The target is a HIT domain-containing protein from Actinomycetes.

Target sequence: MPPVGEWDMFPFEGDIRTRPLTTPTEADRPRTGEDPADCWRCQQGTSDAIWSDERWFVSPLPKPSGLPVVAILYPRAHHDLGDMPRHLVAELGPLIQRIERAIVSLGEIGRVHVCRWGDGSAHFHMWFMARTARLPQTVGSLAAIWDDILPPLPENLWRETLADLARRLAATGGTSHL

Starting binder sequence: MRELTQKEQFEEGARIIKERGSNPIKQSLLVLLLYEVVKEEYPGMTEEEVQEYVNKNWKKELKRR

Structure prediction before any mutation:
């Protein structure tokens, strides 16, 4: 059992074996959207957004998860974090705080996990993964794993929550799409 | 500290919601408990069948408790 398997919030039971590490490849696999013409996020634009302004938008996952809120922040323009123009970088900190506050304002939120990984898509995206107050399991780095294994919330409950979040975001600027 | 079963926790949470009103985030927590309650009450259901049952019936289940 690896050390993480002894953590109180570890989501699996029984004996777990780790896979051996592979030999490193000659190069990383290209992410989706390394070429802007090939970027799924650009092709979709704000079609799935719950909120947007002139430069940014927030979209949910395409299907509900078991976490009460999973929302993803995107710039409208095709940038990764490393090549993002300074004016967008300057907006990011205040925007992260604004999104966290909107989620917390829904009530009964214990933590909003704010995460950027960057391994799947070159179009910058930042995850906001909330946990319900006083639930001790969907915590920290394991929240993303719990998001993948929890059963989905009912669609009407999920949609109600997203609509409320969109209204709260719009209260301080931009437009609710719900 | 010993320990309400998941069914008992669900029923207590549903009772509190009926008496004090509800919040979608509290409801989402209770729905996660309801998944476990449904699996326990209907052990022959597949995971897809449990998800369909909960998706269709979660409000009714909260009211019944």

All structures and binding outcomes here are computer predictions, not measurements.

## Step 1: S28E

Q: The binder's S28, in helix 2, packs against target L153. With S28E, is predicted binding tightened or loosened?

A: Loosened, by the look of it. The variant has no reliable bound pose. Glutamate may be too long, or too costly to strip of water, beside this leucine. The starting design remains the baseline.

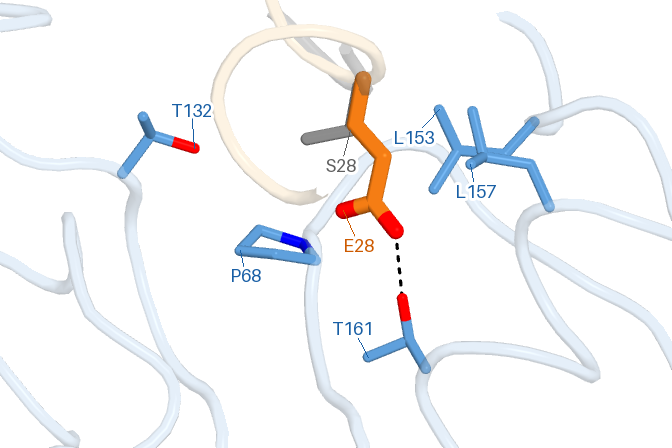
S28E near target P68, T132, L153 and L157, with the old side chain gray, the new one orange and target residues blue. Only one of the repeated predictions is pictured each time, with dashes for its possible hydrogen bonds; only those that persist from model to model count as bonds in the text.

## Step 2: N23S, Y35W, Y42T

Q: Binder loop residue N23 hydrogen-bonds to the backbone of target L106. Y35, in helix 2, rests on target P151 and hydrogen-bonds to the P152 backbone, while loop residue Y42 has no steady contact. If we swap in N23S, Y35W and Y42T, does the modelled binder hold on any differently?

A: Yes, it loses hold, and the baseline stays. It cannot be placed with confidence. Disturbed backbone hydrogen bonds are a plausible cause, but the mutations cannot be judged separately.

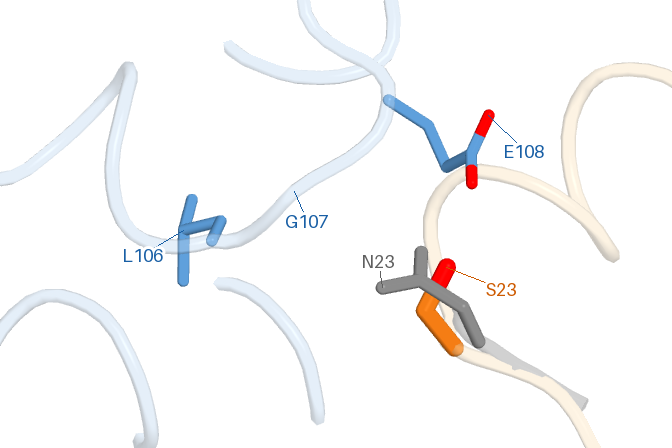
N23S beside target L106, G107 and E108.

## Step 3: S28R

Q: Is S28R, which replaces the binder's serine against target L153, predicted to strengthen or weaken binding?

A: Predicted to weaken it, with no dependable pose, so S28 stays. Long side chains of either charge fare worse here, suggesting limited room or a poor place to bury charge.

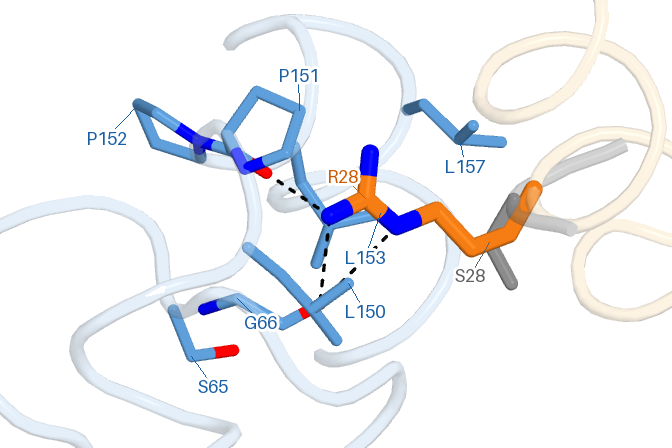
S28R near target G66, L150, L153 and L157.

## Step 4: V31M, Y35V, Q51I

Q: Binder V31, in helix 2, touches target P154. Y35 engages target P151 and P152, and Q51, in helix 3, also touches P152. How would predicted binding shift with V31M, Y35V and Q51I?

A: It would likely weaken sharply, so the baseline stands. No convincing pose emerges. Valine lacks tyrosine's ring and hydroxyl, which may matter, though all three mutations affect the same proline-rich target loop.

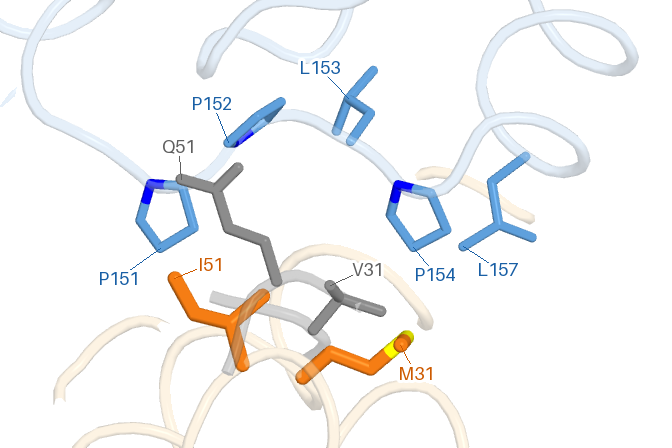
V31M and Q51I along target P151, P152, L153 and P154.

## Step 5: K26S

Q: Binder K26, in helix 2, lies against target E108. Does K26S gain or lose predicted affinity compared with the baseline?

A: It gains predicted affinity and becomes the baseline. S26 only grazes E108, while binder R20 now packs there, despite also nearing the like-charged target R134. The shorter side chain may make room for that arginine.

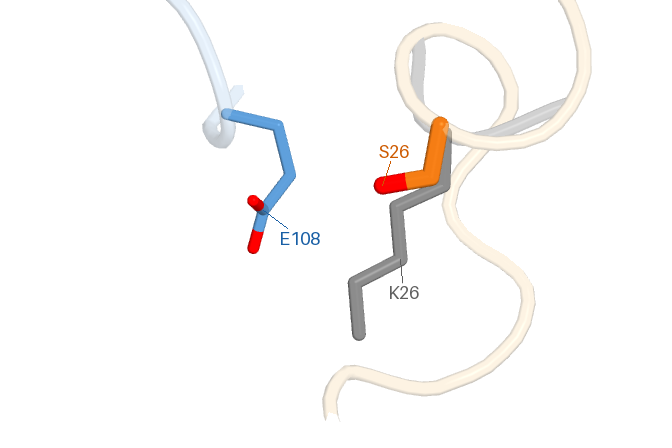
K26S beside target E108.

## Step 6: R20K, E47H

Q: Binder R20, in helix 1, packs and forms a salt bridge with target E108, close to target R134. E47, in helix 3, brushes target P151. Where does the R20K, E47H variant land relative to the baseline?

A: Below it in predicted binding, so both mutations are dropped. K20 hardly reaches E108, and H47 has no steady contact. Binder V31 and Q51 pick up target L153 and P151 respectively, but Y35 loses its backbone hydrogen bond. That loss or the missing salt bridge could be responsible.

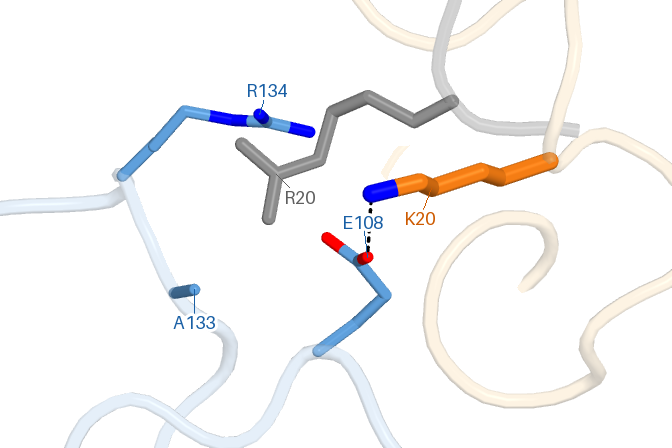
R20K near target E108, A133 and R134.

## Step 7: G13E, P24L

Q: Binder G13, in helix 1, has no steady contact, and P24, early in helix 2, only skims target L157, E160 and T161. With G13E and P24L, is predicted binding tightened or loosened?

A: Tightened, by the look of it, and both join the baseline. E13 forms a salt bridge with target R134, and L24 packs on target L157 and E160. Binder N23 and I25 also reach target G107, while R20, Q27 and L32 lose some packing. Charge pairing and fuller coverage of the target helix may both contribute.

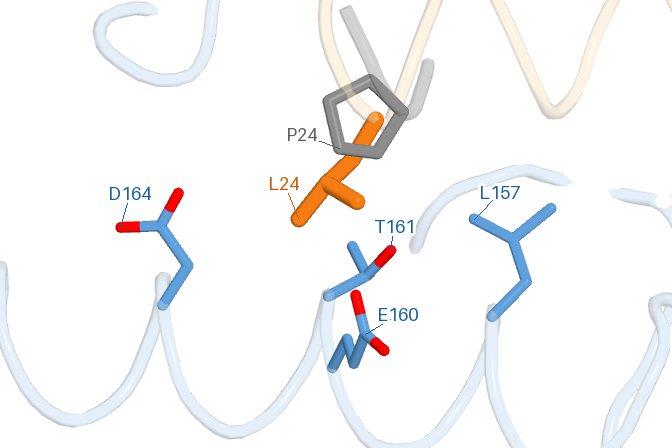
P24L facing target L157, E160, T161 and D164.

## Step 8: R20Y, L32Q, N55S

Q: Binder R20 sits near the like-charged target R134. L32, in helix 2, packs on target L150, and N55, in helix 3, hydrogen-bonds to the target's E155 backbone. If we swap in R20Y, L32Q and N55S, does the modelled binder hold on any differently?

A: Yes, it loses much of its hold, and none is kept. Y20 hydrogen-bonds to target R134 and Q32 to the backbone at target G66 and P151. However, S55 loses the E155 bond, and binder E13 loses its salt bridge. The new bonds may not repay those losses or the cost of burying a polar glutamine.

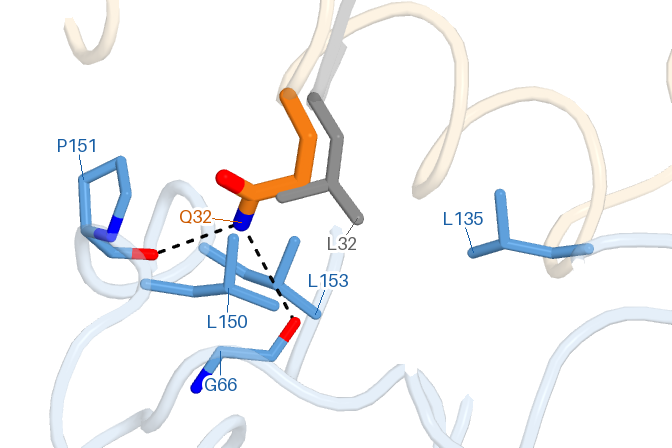
L32Q among target G66, L135, L150 and P151.

## Step 9: L24K, I25F, W58L

Q: Binder L24 packs on target L157 and E160. I25 nestles among target P68, L106 through I109, and T132. W58, in helix 3, covers target P154, N156 and L157 and hydrogen-bonds to N156. Is the L24K, I25F, W58L variant predicted to strengthen or weaken binding?

A: Predicted to weaken it greatly, leaving the baseline unchanged. No trustworthy pose remains. Added charge at 24, crowding at 25 or a smaller surface at 58 could each contribute.

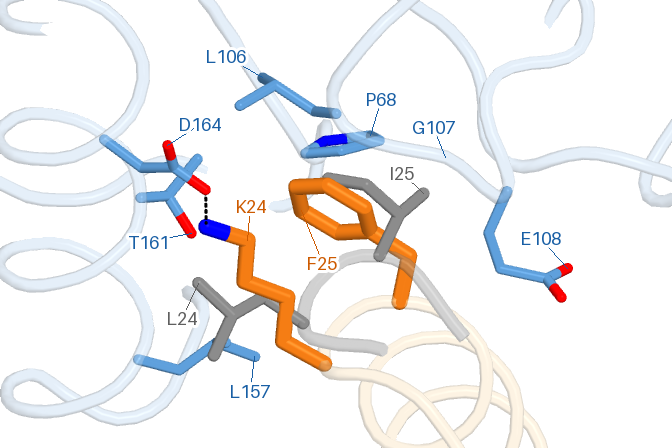
I25F and L24K near target P68, L106, E108 and L157.

## Step 10: L24V

Q: Binder L24 rests on target L157 and E160. How would predicted binding shift with L24V?

A: It would likely weaken, so leucine stays. V24 keeps L157 but trades E160 for target T161, and binder N23 loses its hydrogen bond to target G107. Leucine's longer reach, or its greater comfort in a helix, probably suits this site better.

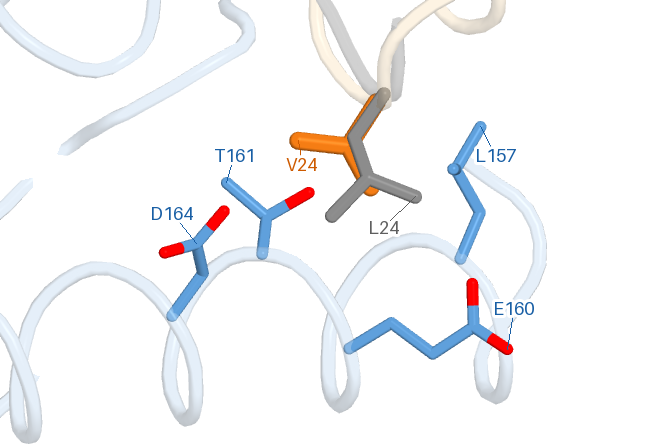
L24V facing target L157, E160 and T161.

## Step 11: Y35N, Q51F, W58H

Q: Binder Y35 engages target P151 and P152, Q51 touches P152, and W58 spans target P154, N156 and L157. Does the Y35N, Q51F, W58H variant gain or lose predicted affinity compared with the baseline?

A: It loses a great deal of predicted affinity and is set aside. Its placement is uncertain. Asparagine and histidine can hydrogen-bond, but they probably cover the prolines less well than the larger aromatics. The effect of F51 cannot be separated out.

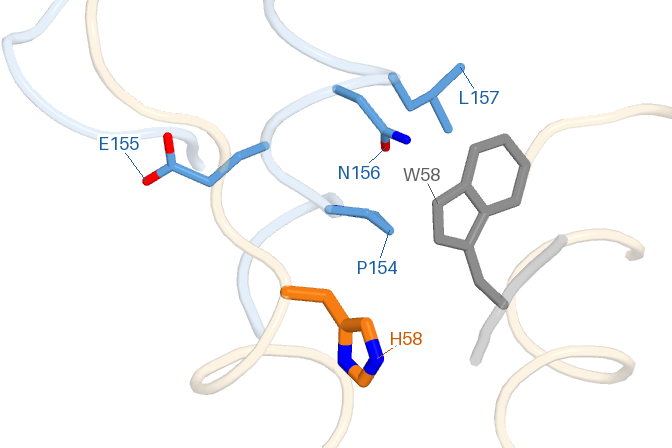
W58H, with the variant laid onto the earlier design's pose, beside target P154, N156 and L157.

## Step 12: V54I, N55Y, W58V

Q: In the binder's helix 3, V54 grazes target P154, N55 bonds to the target's E155 backbone, and W58 packs on target P154, N156 and L157. Where does the V54I, N55Y, W58V variant land relative to the baseline?

A: Far below it in predicted binding, so none carries forward. I54 and Y55 both pack on P154, and Y55 also meets N156, but V58 has no steady contact. The added packing seems unable to replace the tryptophan's surface and the hydrogen bonds from 55 and 58.

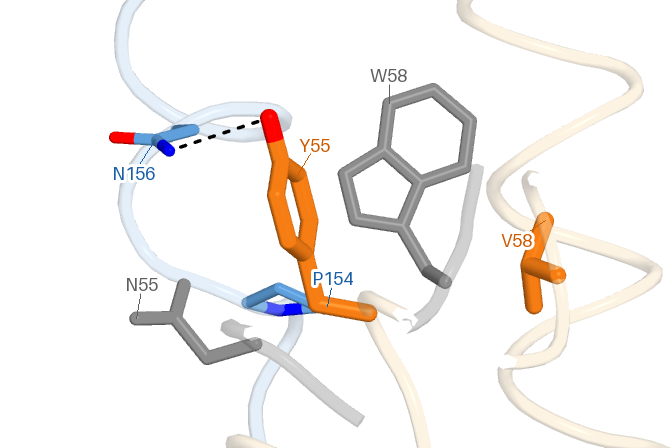
N55Y and W58V near target P154 and N156, with the old binder laid onto the new pose.

## Step 13: Y35A

Q: Binder Y35 packs on target P151 and hydrogen-bonds to the P152 backbone. With Y35A, is predicted binding tightened or loosened?

A: Much loosened, by the look of it, so tyrosine stays. A35 scarcely touches P151. Although binder L32 now reaches that proline, N55 and W58 lose their hydrogen bonds to target E155 and N156. This lone mutation suggests that Y35 both grips the loop and helps keep helix 3 in position.

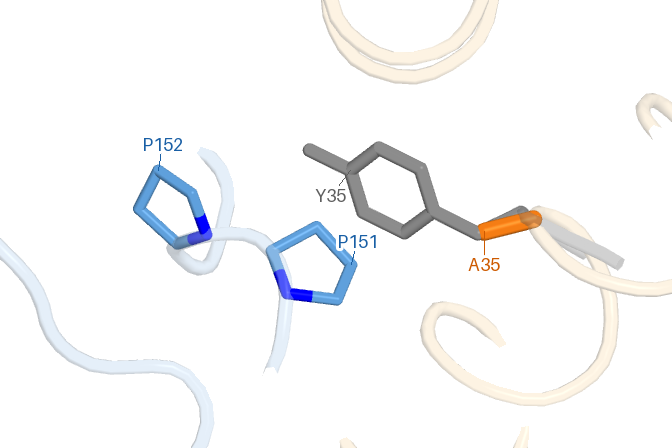
Y35A beside target P151 and P152.

## Step 14: I25L, S28M, K59H

Q: Binder I25 sits among target P68, L106 through I109, and T132. S28 touches target L153, and K59, in helix 3, brushes target N156 and E160. If we swap in I25L, S28M and K59H, does the modelled binder hold on any differently?

A: Yes, it loses hold badly, and the baseline stands. No pose is credible. Uncharged methionine fits the idea that position 28 lacks room, though the altered branching at 25 or the histidine could also be responsible.

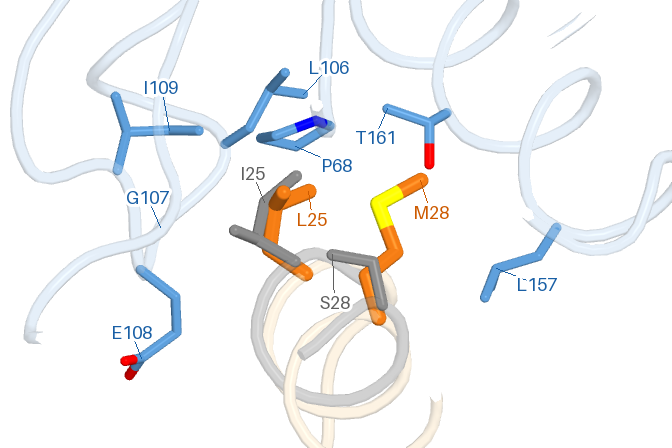
I25L and S28M near target P68, L106, I109 and L157.

## Step 15: E3K, Q6P, Q9K

Q: Binder E3, in the opening loop, and Q6 and Q9, in helix 1, make no steady target contact. Is the E3K, Q6P, Q9K variant predicted to strengthen or weaken binding?

A: Predicted to strengthen it, and all three enter the baseline. None of the new residues steadily touches the target, although binder L32 gains packing on target P151 and Y35 on P152. The cause is unclear, and may be an indirect effect of charge or helix geometry.

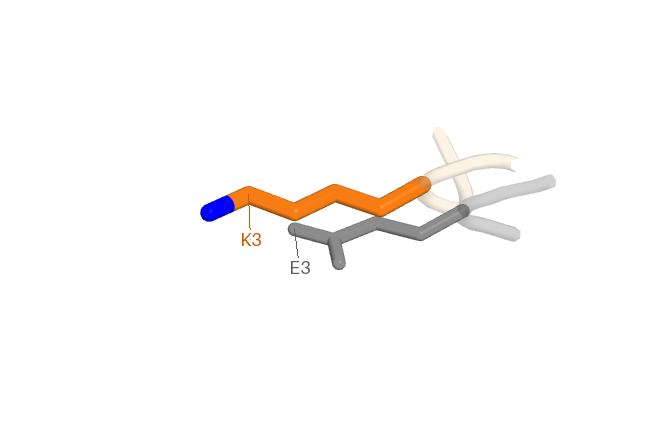
E3K, with no target residue close enough to be drawn.

## Step 16: S26Y, L32I, Y35E

Q: Binder S26 grazes target E108, and L32 packs on target G66, L150 and P151. Y35 covers target P151 and P152 and bonds to the latter's backbone. How would predicted binding shift with S26Y, L32I and Y35E?

A: It would likely weaken sharply, so the baseline stays. Y26 packs and hydrogen-bonds with E108, but I32 keeps only L150 and E35 only P151. A charged glutamate cannot donate tyrosine's hydrogen bond, and the poorer grip on the loop probably outweighs the gains at E108.

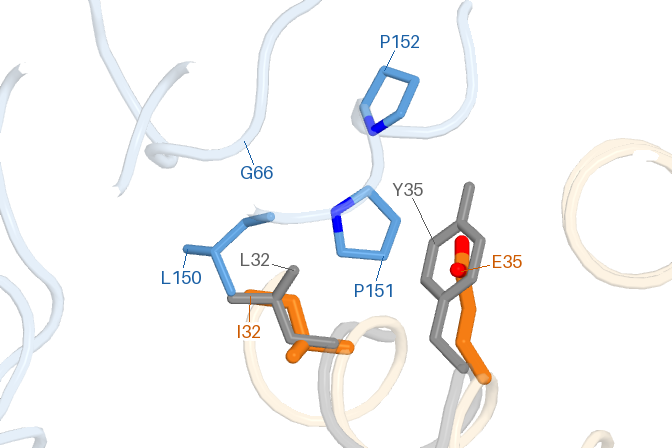
L32I and Y35E beside target G66, L150, P151 and P152.

## Step 17: Q51I

Q: Binder Q51 packs on target P152. Does Q51I gain or lose predicted affinity compared with the baseline?

A: Neither; predicted affinity is about the same, and Q51 is retained. I51 also packs on P152, so this contact seems not to need a polar group. That points toward V31M or Y35V as the trouble in step 4, though the baseline there is different.

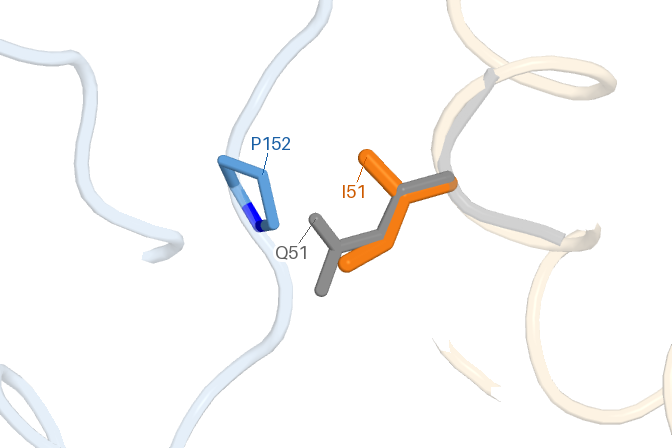
Q51I against target P152.

## Step 18: R20W, I25Y

Q: Binder R20 lies near target R134, and I25 fits among target P68, L106 through I109, and T132. Where does the R20W, I25Y variant land relative to the baseline?

A: Far below it in predicted binding, and neither mutation is kept. It has no dependable pose. Tyrosine may overfill the site at 25, although tryptophan's share is unknown.

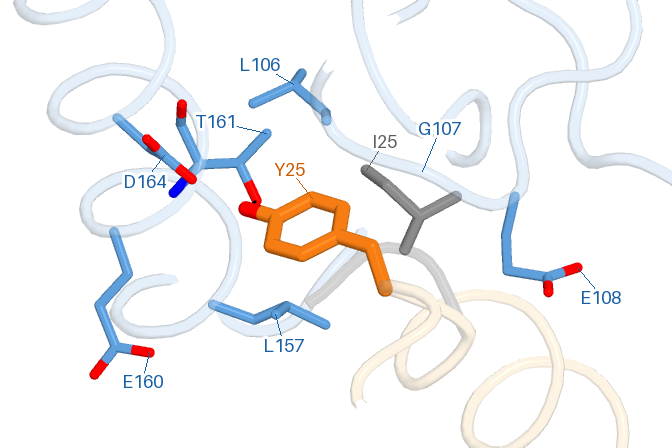
I25Y near target L106, G107, E108 and L157.

## What the predictions favor

The best design is the baseline from step 15, carrying E3K, Q6P, Q9K, G13E, P24L and K26S. It is predicted to bind far better than the start, with a confidently modelled interface.

Final binder sequence: MRKLTPKEKFEEEARIIKERGSNLISQSLLVLLLYEVVKEEYPGMTEEEVQEYVNKNWKKELKRR

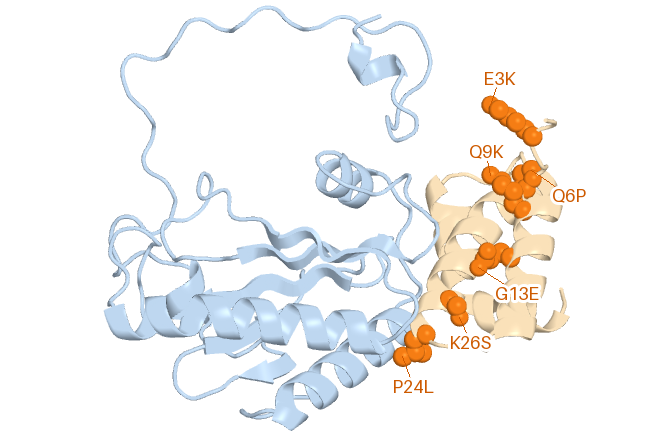
The final complex, with the target pale blue, the binder pale orange and the side chains that differ from the start as orange spheres.

The predictions favor a binder that grips the target's proline-rich loop from L150 to P154. Tyrosine at binder position 35 has the clearest support, offering a ring for the prolines and a hydrogen bond to the backbone. Binder V31 and L32 add nonpolar packing, N55 bonds to the target backbone, and W58 extends the grip to target N156 and L157. Position 51 accepts glutamine or isoleucine.

Nearby, the predictions favor isoleucine at binder position 25, among target P68, L106, I109 and T132, with N23 bonding to the adjacent target backbone. They prefer leucine to valine at 24, and a small serine at both 26 and 28. Glutamate at 13 pairs with target R134, though its benefit is seen only together with P24L.

The mutations to avoid are long or charged side chains at 28 and removal of the tyrosine at 35. Replacing I25, L32 or W58 also looks unfavorable, but that evidence comes only from combined mutations. New contacts elsewhere do not rescue the variants that give up these core interactions.